Designing a minibinder against a CRM domain protein

The target was a CRM domain-containing protein from Methanomicrobiaceae.

Target sequence: MSRRELNKELNELKATVWIGKNGIGESTVEEIKRQIKDSGTIKIKWLRSTDVNPEDIADKTGSTLVQTRGRTMVLQKRKK

Starting minibinder: MEIKLFDPEKGADATIEFDEKTNDLYVRWKGNPPRFLAVKLSAKERRRFERVKDDPEALIRFIESLMEQ

Backbone model:
């Protein structure tokens, strides 16, 4: 799969997790882990005025950060 | 507290959890893939939630308003 085709697929992926202000907690991390285990790749959107650190979320969920765009991030299951 | 309802806009059953001590609101829509919202309500948002929580249509509109921010 080419890089252009991969970027198109990631841009077309629909968000399944929405994080509002101060919404990153243990329950949110566990839900993200569950979805990654089941789907392999997920898109997360955060709401306006939410301070989000995408790399920190990837670290806490044991996943790979593969894209950030506007107020969205894509996390992917680590193979290792 | 926990509220279960059907969300016609998403076409899915939803479970809404609210922690009164922390003002944390979680919404889980059943489906494949499942959908999930987590937000800590402000004091103003908490008052609006309290006014609408017993009216399913109004509660759904409240949740959608949070997601449009």
């Amino acid at each position: 799969m080419s890089r252009r085709e991969l970027n198109k697929e990631l841009n077309e992926l629909k968000a399944t997790v929405w994080i509002g202000k101060n919404g990153i907690g243990e329950s949110t991390v566990e839900e993200i882990k569950r979805q990654i285990k089941d789907s392999g790749t997920i898109k997360i959107k955060w709401l306006r005025s939410t301070d989000v650190n995408p790399e920190d979320i990837a670290d806490k969920t044991g996943s790979t950060l593969v894209q950030t765009r506007g107020r969205t991030m894509v996390l992917q299951k680590r193979k290792k | 507290m926990e509220i279960k309802l059907f969300d016609p806009e998403k076409g899915a059953d939803a479970t809404i959890e609210f922690d009164e001590k922390t003002n944390d609101l979680y919404v889980r829509w059943k489906g494949n893939p499942p959908r999930f919202l987590a937000v800590k309500l402000s004091a103003k948002e908490r008052r609006r939630f309290e006014r609408v929580k017993d009216d399913p249509e109004a509660l759904i509109r409240f949740i959608e308003s949070l997601m449009e921010q």

Every structure and binding outcome here came from prediction, and none was measured.

Round 1 tried E57→D, which ranked about level with the starting design for predicted binding. This position in the binder's second helix made no lasting contact with the target as either glutamate or the shorter aspartate. The starting design remained the incumbent.

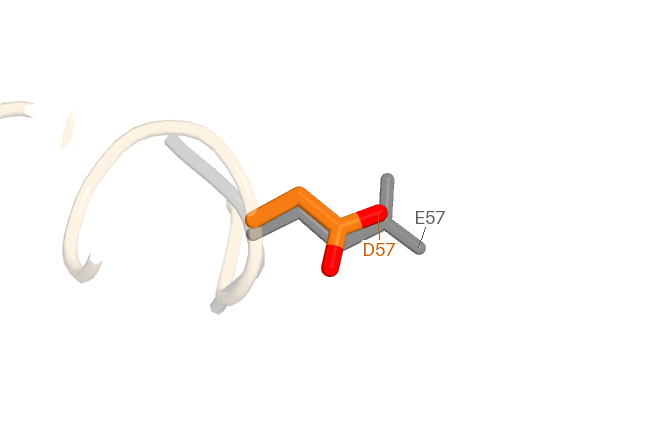
E57→D, with the old side chain in gray and the new in orange; target residues, otherwise blue, are too distant to appear. In every panel, a dashed line is a polar contact in that particular model; the description keeps to bonds found in a majority of the models.

Round 2 introduced P34→E + R35→K + V39→A + K40→E, and predicted binding weakened sharply. In and just before the binder's fourth strand, P34 had touched target Q35, R35 target W18 and V39 target G20, while K40 had paired backbones with target K21 and rested against N22. The variant could not be placed reliably, and no single swap could be blamed.

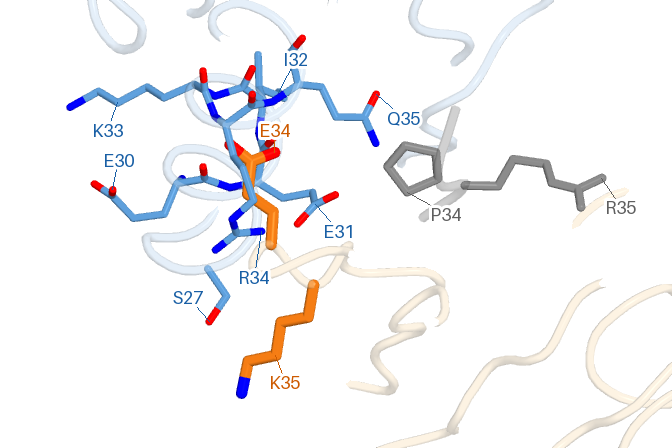
P34→E + R35→K laid onto the earlier pose, near target E31, R34 and Q35.

Round 3 was A38→W, and the computed call was far worse. In the fourth strand, A38 had formed backbone hydrogen bonds with target W18 and G20 while nestling against G23 and T28. No dependable binding pose emerged for the variant, perhaps because tryptophan's broad double ring could not fit beside the paired strands.

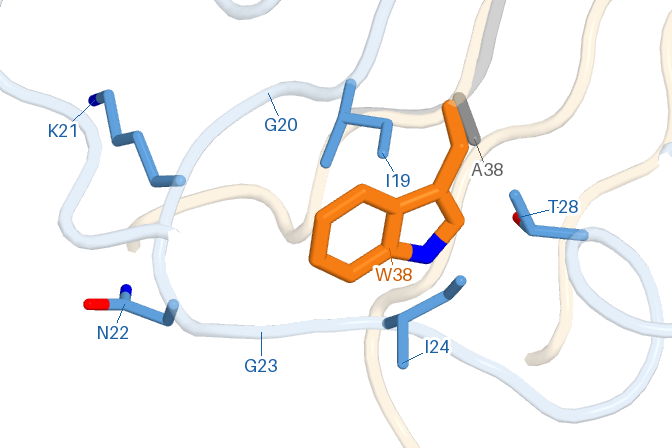
A38→W beside target G20, G23 and T28.

Round 4 set F36→L against the incumbent, and the variant was predicted to bind far more weakly. Leucine kept this strand position's backbone bonds to target T16 and W18 and still touched V17, T28 and E31. Elsewhere, binder Y26 left target S27, and binder Q69 gained a hydrogen bond to target R71. The flat aromatic ring probably covered the same patch better than leucine could.

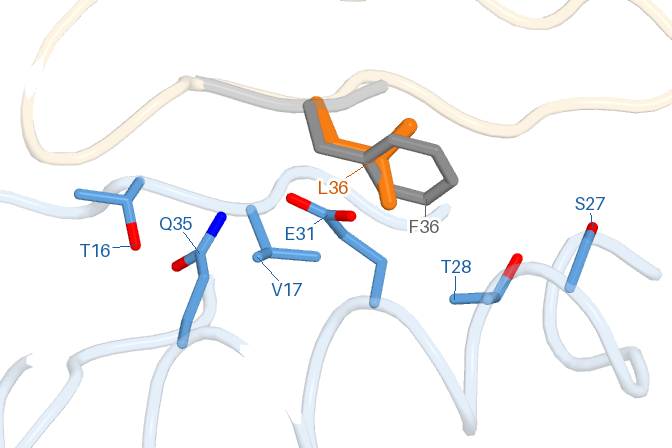
F36→L among target V17, T28 and E31.

In round 5, Y26→Q + L37→E + A38→G + L66→G ranked about equal to the incumbent for modelled binding. Binder E37 only grazed target W18, and G38 kept its backbone bonds but lost alanine's packing. Binder P34 and V39 lost their packing too, and the backbone bond to target K21 passed from K40 to G66. New hydrogen bonds from binder D24 to the backbone of target E26 and S27 may have compensated. The swaps were not kept.

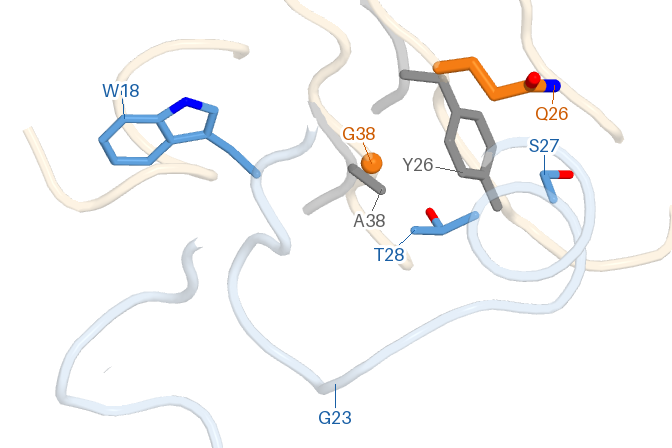
A38→G + Y26→Q near target W18, G23, S27 and T28.

When round 6 introduced K40→Q, predicted binding improved. Glutamine preserved the fourth strand's backbone bond to target K21 and its contact with N22, and added a hydrogen bond to N22. An amide can both donate and accept hydrogen bonds, making it a natural partner for asparagine. That plausibly outweighed the lost backbone bond between binder Q69 and target R48. This variant became the incumbent.

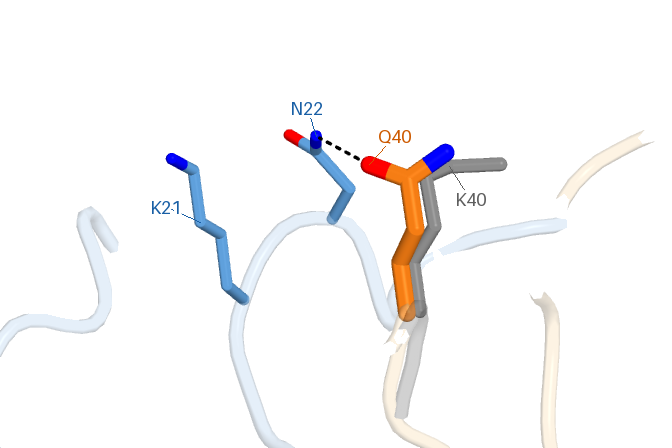
K40→Q beside target K21 and N22.

For E9→P in round 7, the prediction was worse binding. Neither residue at this binder loop position held on to the target, although binder R35 lost a contact with target T16. Proline restricts the backbone and may have acted through the fold, but the contacts left the cause unclear.

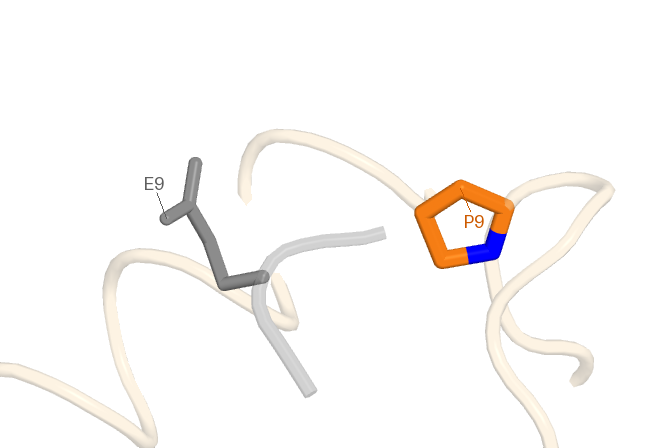
E9→P, with the old binder laid onto the new pose and no target residue close enough to draw.

Round 8 compared V39→T with the incumbent, and modelled binding was far weaker. Valine, in the fourth strand, had lain against target G20, and the variant found no convincing pose. Threonine has a similar shape but trades a methyl for a hydroxyl, which may have lacked a hydrogen-bond partner in this particular design.

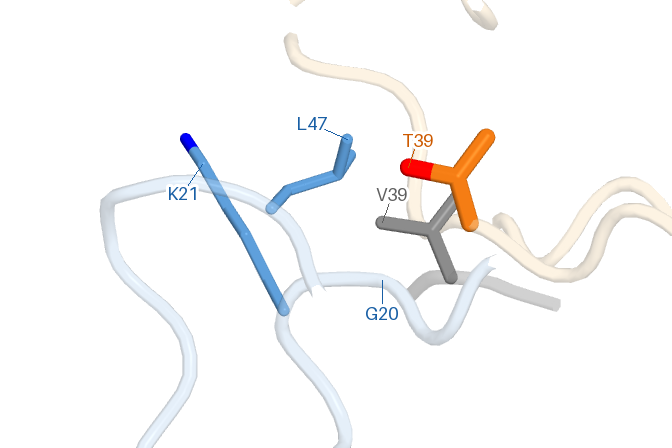
V39→T near target G20, K21 and L47.

Benchmarked against the incumbent, round 9's R35→F ranked far lower for predicted binding. Arginine had reached from the fourth strand to both T16 and W18 on the target, whereas phenylalanine touched only W18. Neighbouring binder P34 also lost its backbone's hydrogen bond to target Q35. A long, flexible, polar side chain seemed to suit this spot better than a rigid ring.

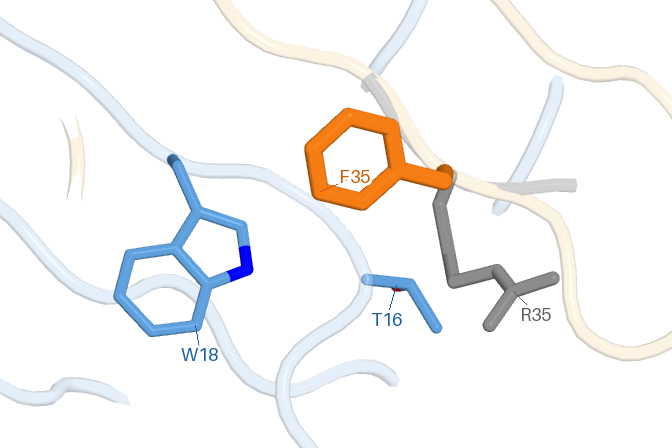
R35→F beside target T16 and W18.

With D24→M + V27→A + G31→T + V39→T introduced in round 10, computed binding improved. M24, in the binder's third strand, reached target N22, where aspartate had made no lasting contact. Binder T39 stayed against target G20 and hydrogen-bonded to the backbone of target K21, which binder Q40 now leaned on too. Binder A27 and T31 stayed off the interface, while P34 and R35 lost their packing against target Q35 and T16, respectively.

The threonine that had been so costly alone now had a polar partner, suggesting that its companions had changed its surroundings. No swap could take sole credit, and all four joined Q40 in the new incumbent.

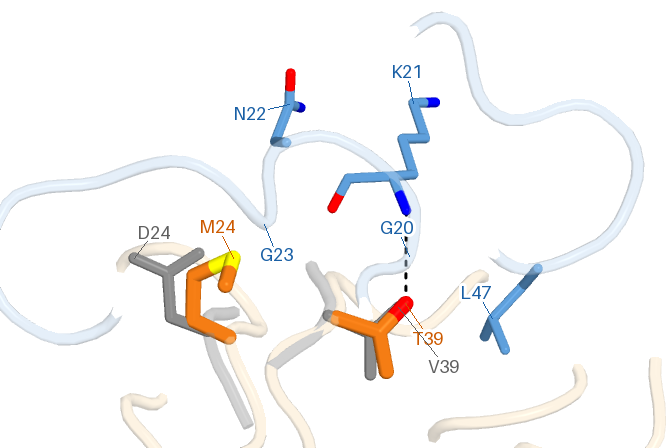
V39→T + D24→M near target G20, K21 and N22.

Round 11 was I16→V, and the computed call was no real difference. Neither side chain engaged the target from the binder's second strand, and trimming a carbon there appeared harmless. The incumbent stayed.

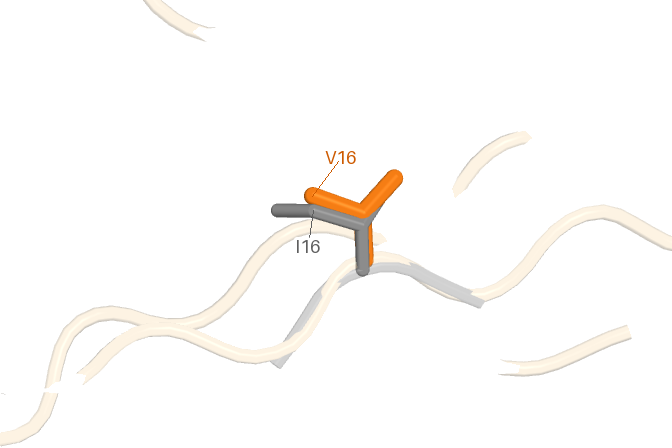
I16→V, with no target residue near enough to show.

Round 12 put R35→N + A38→F + M67→K + Q69→E up against the incumbent, and the variant was expected to bind far more weakly. Binder F38 kept its backbone bonds but lay against target V17, T28 and E31 instead of G23. Binder F36 lost target T28 and picked up Q35, as though the two rings were competing for one patch. Binder N35 and K67 still touched target W18, but E69 lacked the hydrogen bond to target R71, and P33 left target T16. Any of the swaps could have contributed.

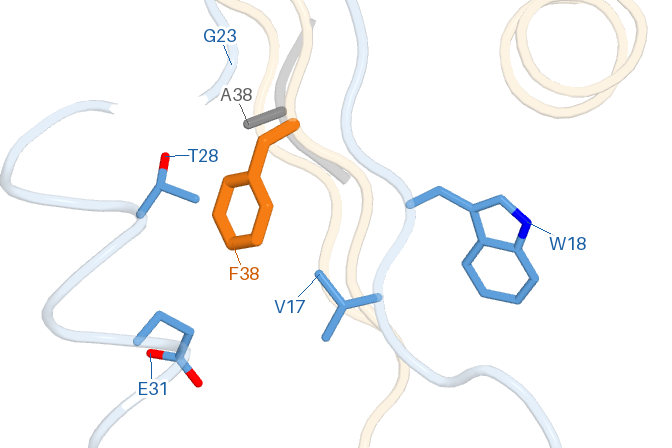
A38→F among target V17, G23, T28 and E31.

In round 13, P34→N + A38→V + Q40→Y + M67→F ranked far below the incumbent for predicted binding. Binder Y40 still touched target N22 but lost the hydrogen bonds to it and to K21, and V38 no longer met target G23. Binder N34 and F67 kept their partners, but the pose shifted, and M24, P33 and Q69 lost theirs. Loosening around position 40 was a plausible cause, though not an isolated one.

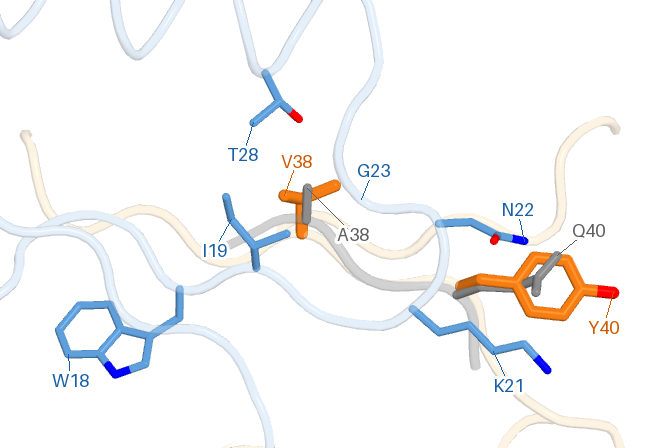
A38→V + Q40→Y near target W18, K21, N22 and G23.

When round 14 introduced A38→Y, modelled binding stayed about the same. Tyrosine retained the backbone bonds to target W18 and G20 and the contact with G23. Binder R28, P34 and M67 gained interactions with target E31, Q35 and W18, respectively, without unseating the incumbent. Position 38 could therefore hold a ring, perhaps provided it stayed clear of the patch occupied by binder F36.

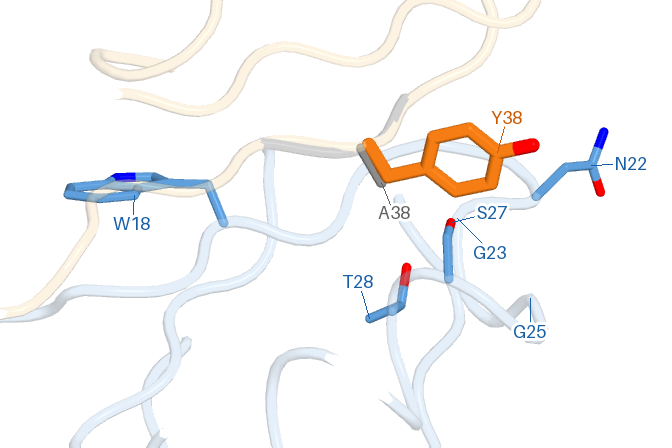
A38→Y beside target W18, G23, S27 and T28.

For K4→L + K21→R + K44→R + E45→Q in round 15, the prediction was little change. These binder positions, in the first strand, a loop and the first helix, were off the interface before and after. Binder P34 traded a hydrogen bond for packing against target T16 and Q35, and Q69 paired backbones with target R48. The swaps were not carried forward.

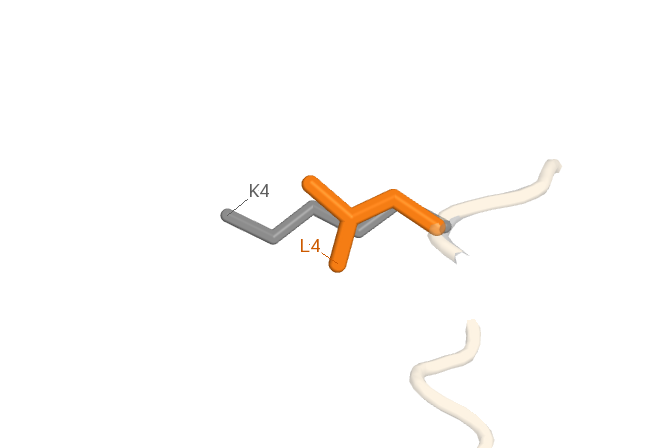
K4→L, with no target residue within drawing distance.

Round 16 matched M24→Q against the incumbent, and the two were predicted to bind about equally. Methionine had rested against target N22, whereas glutamine hydrogen-bonded to that residue's backbone. Contacts also reshuffled at binder P34, A38 and Q40. One way of engaging target N22 apparently stood in for the other, and M24 stayed.

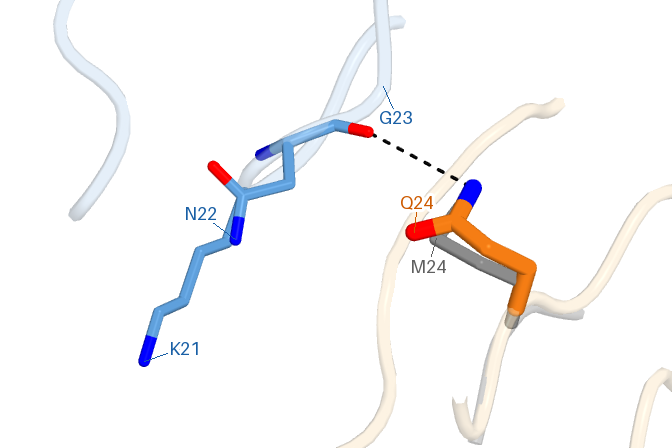
M24→Q beside target K21, N22 and G23.

Benchmarked against the incumbent, round 17's M24→Q + F36→Y + A38→I + Q40→F ranked far lower for computed binding. There was no trustworthy pose to inspect. Since M24→Q had been neutral alone, suspicion fell on the fourth strand, where the swaps added a hydroxyl to the ring facing target T28 and E31, put a branched side chain by target G23, and removed the amide that had bonded to target N22.

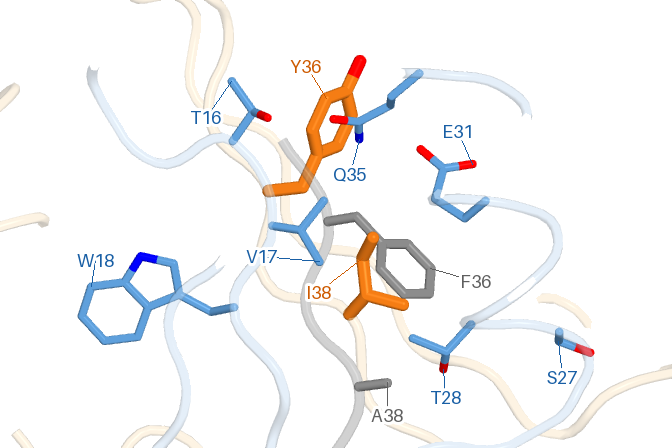
F36→Y + A38→I near target T16, W18, T28 and E31.

The best design overall was the one from round 10, carrying D24→M + V27→A + G31→T + V39→T + K40→Q. It ranked far above the start for predicted binding, with a confidently modelled interface.

Final sequence: MEIKLFDPEKGADATIEFDEKTNMLYARWKTNPPRFLATQLSAKERRRFERVKDDPEALIRFIESLMEQ

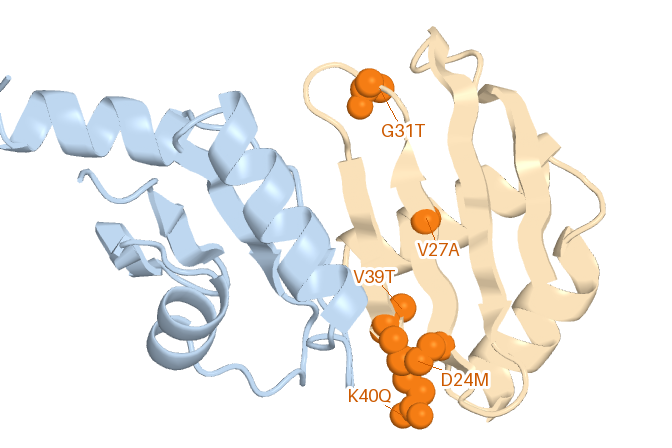
The whole final complex, with the target in pale blue, the binder in pale orange and side chains that differ from the start as orange spheres.

Against this target, the predictions favored a binder strand that paired its backbone with target T16, W18, G20 and K21 through positions 36, 38 and 40. Along that strand they preferred phenylalanine at 36, facing target T28 and E31, and glutamine at 40, bonding to target N22. Binder R35, L37 and M67 gathered around target W18. Alanine or tyrosine served at 38, and methionine or glutamine at 24. Threonine at 39 was favored only together with the swaps at 24, 27 and 31.

The predictions argued against leucine at 36, phenylalanine at 35, tryptophan at 38 and proline at 9. Combinations with phenylalanine, valine or isoleucine at 38, some also with an aromatic residue at 40, fared badly too, though the blame could not be divided. Mild swaps confined to positions off the interface offered no predicted gain.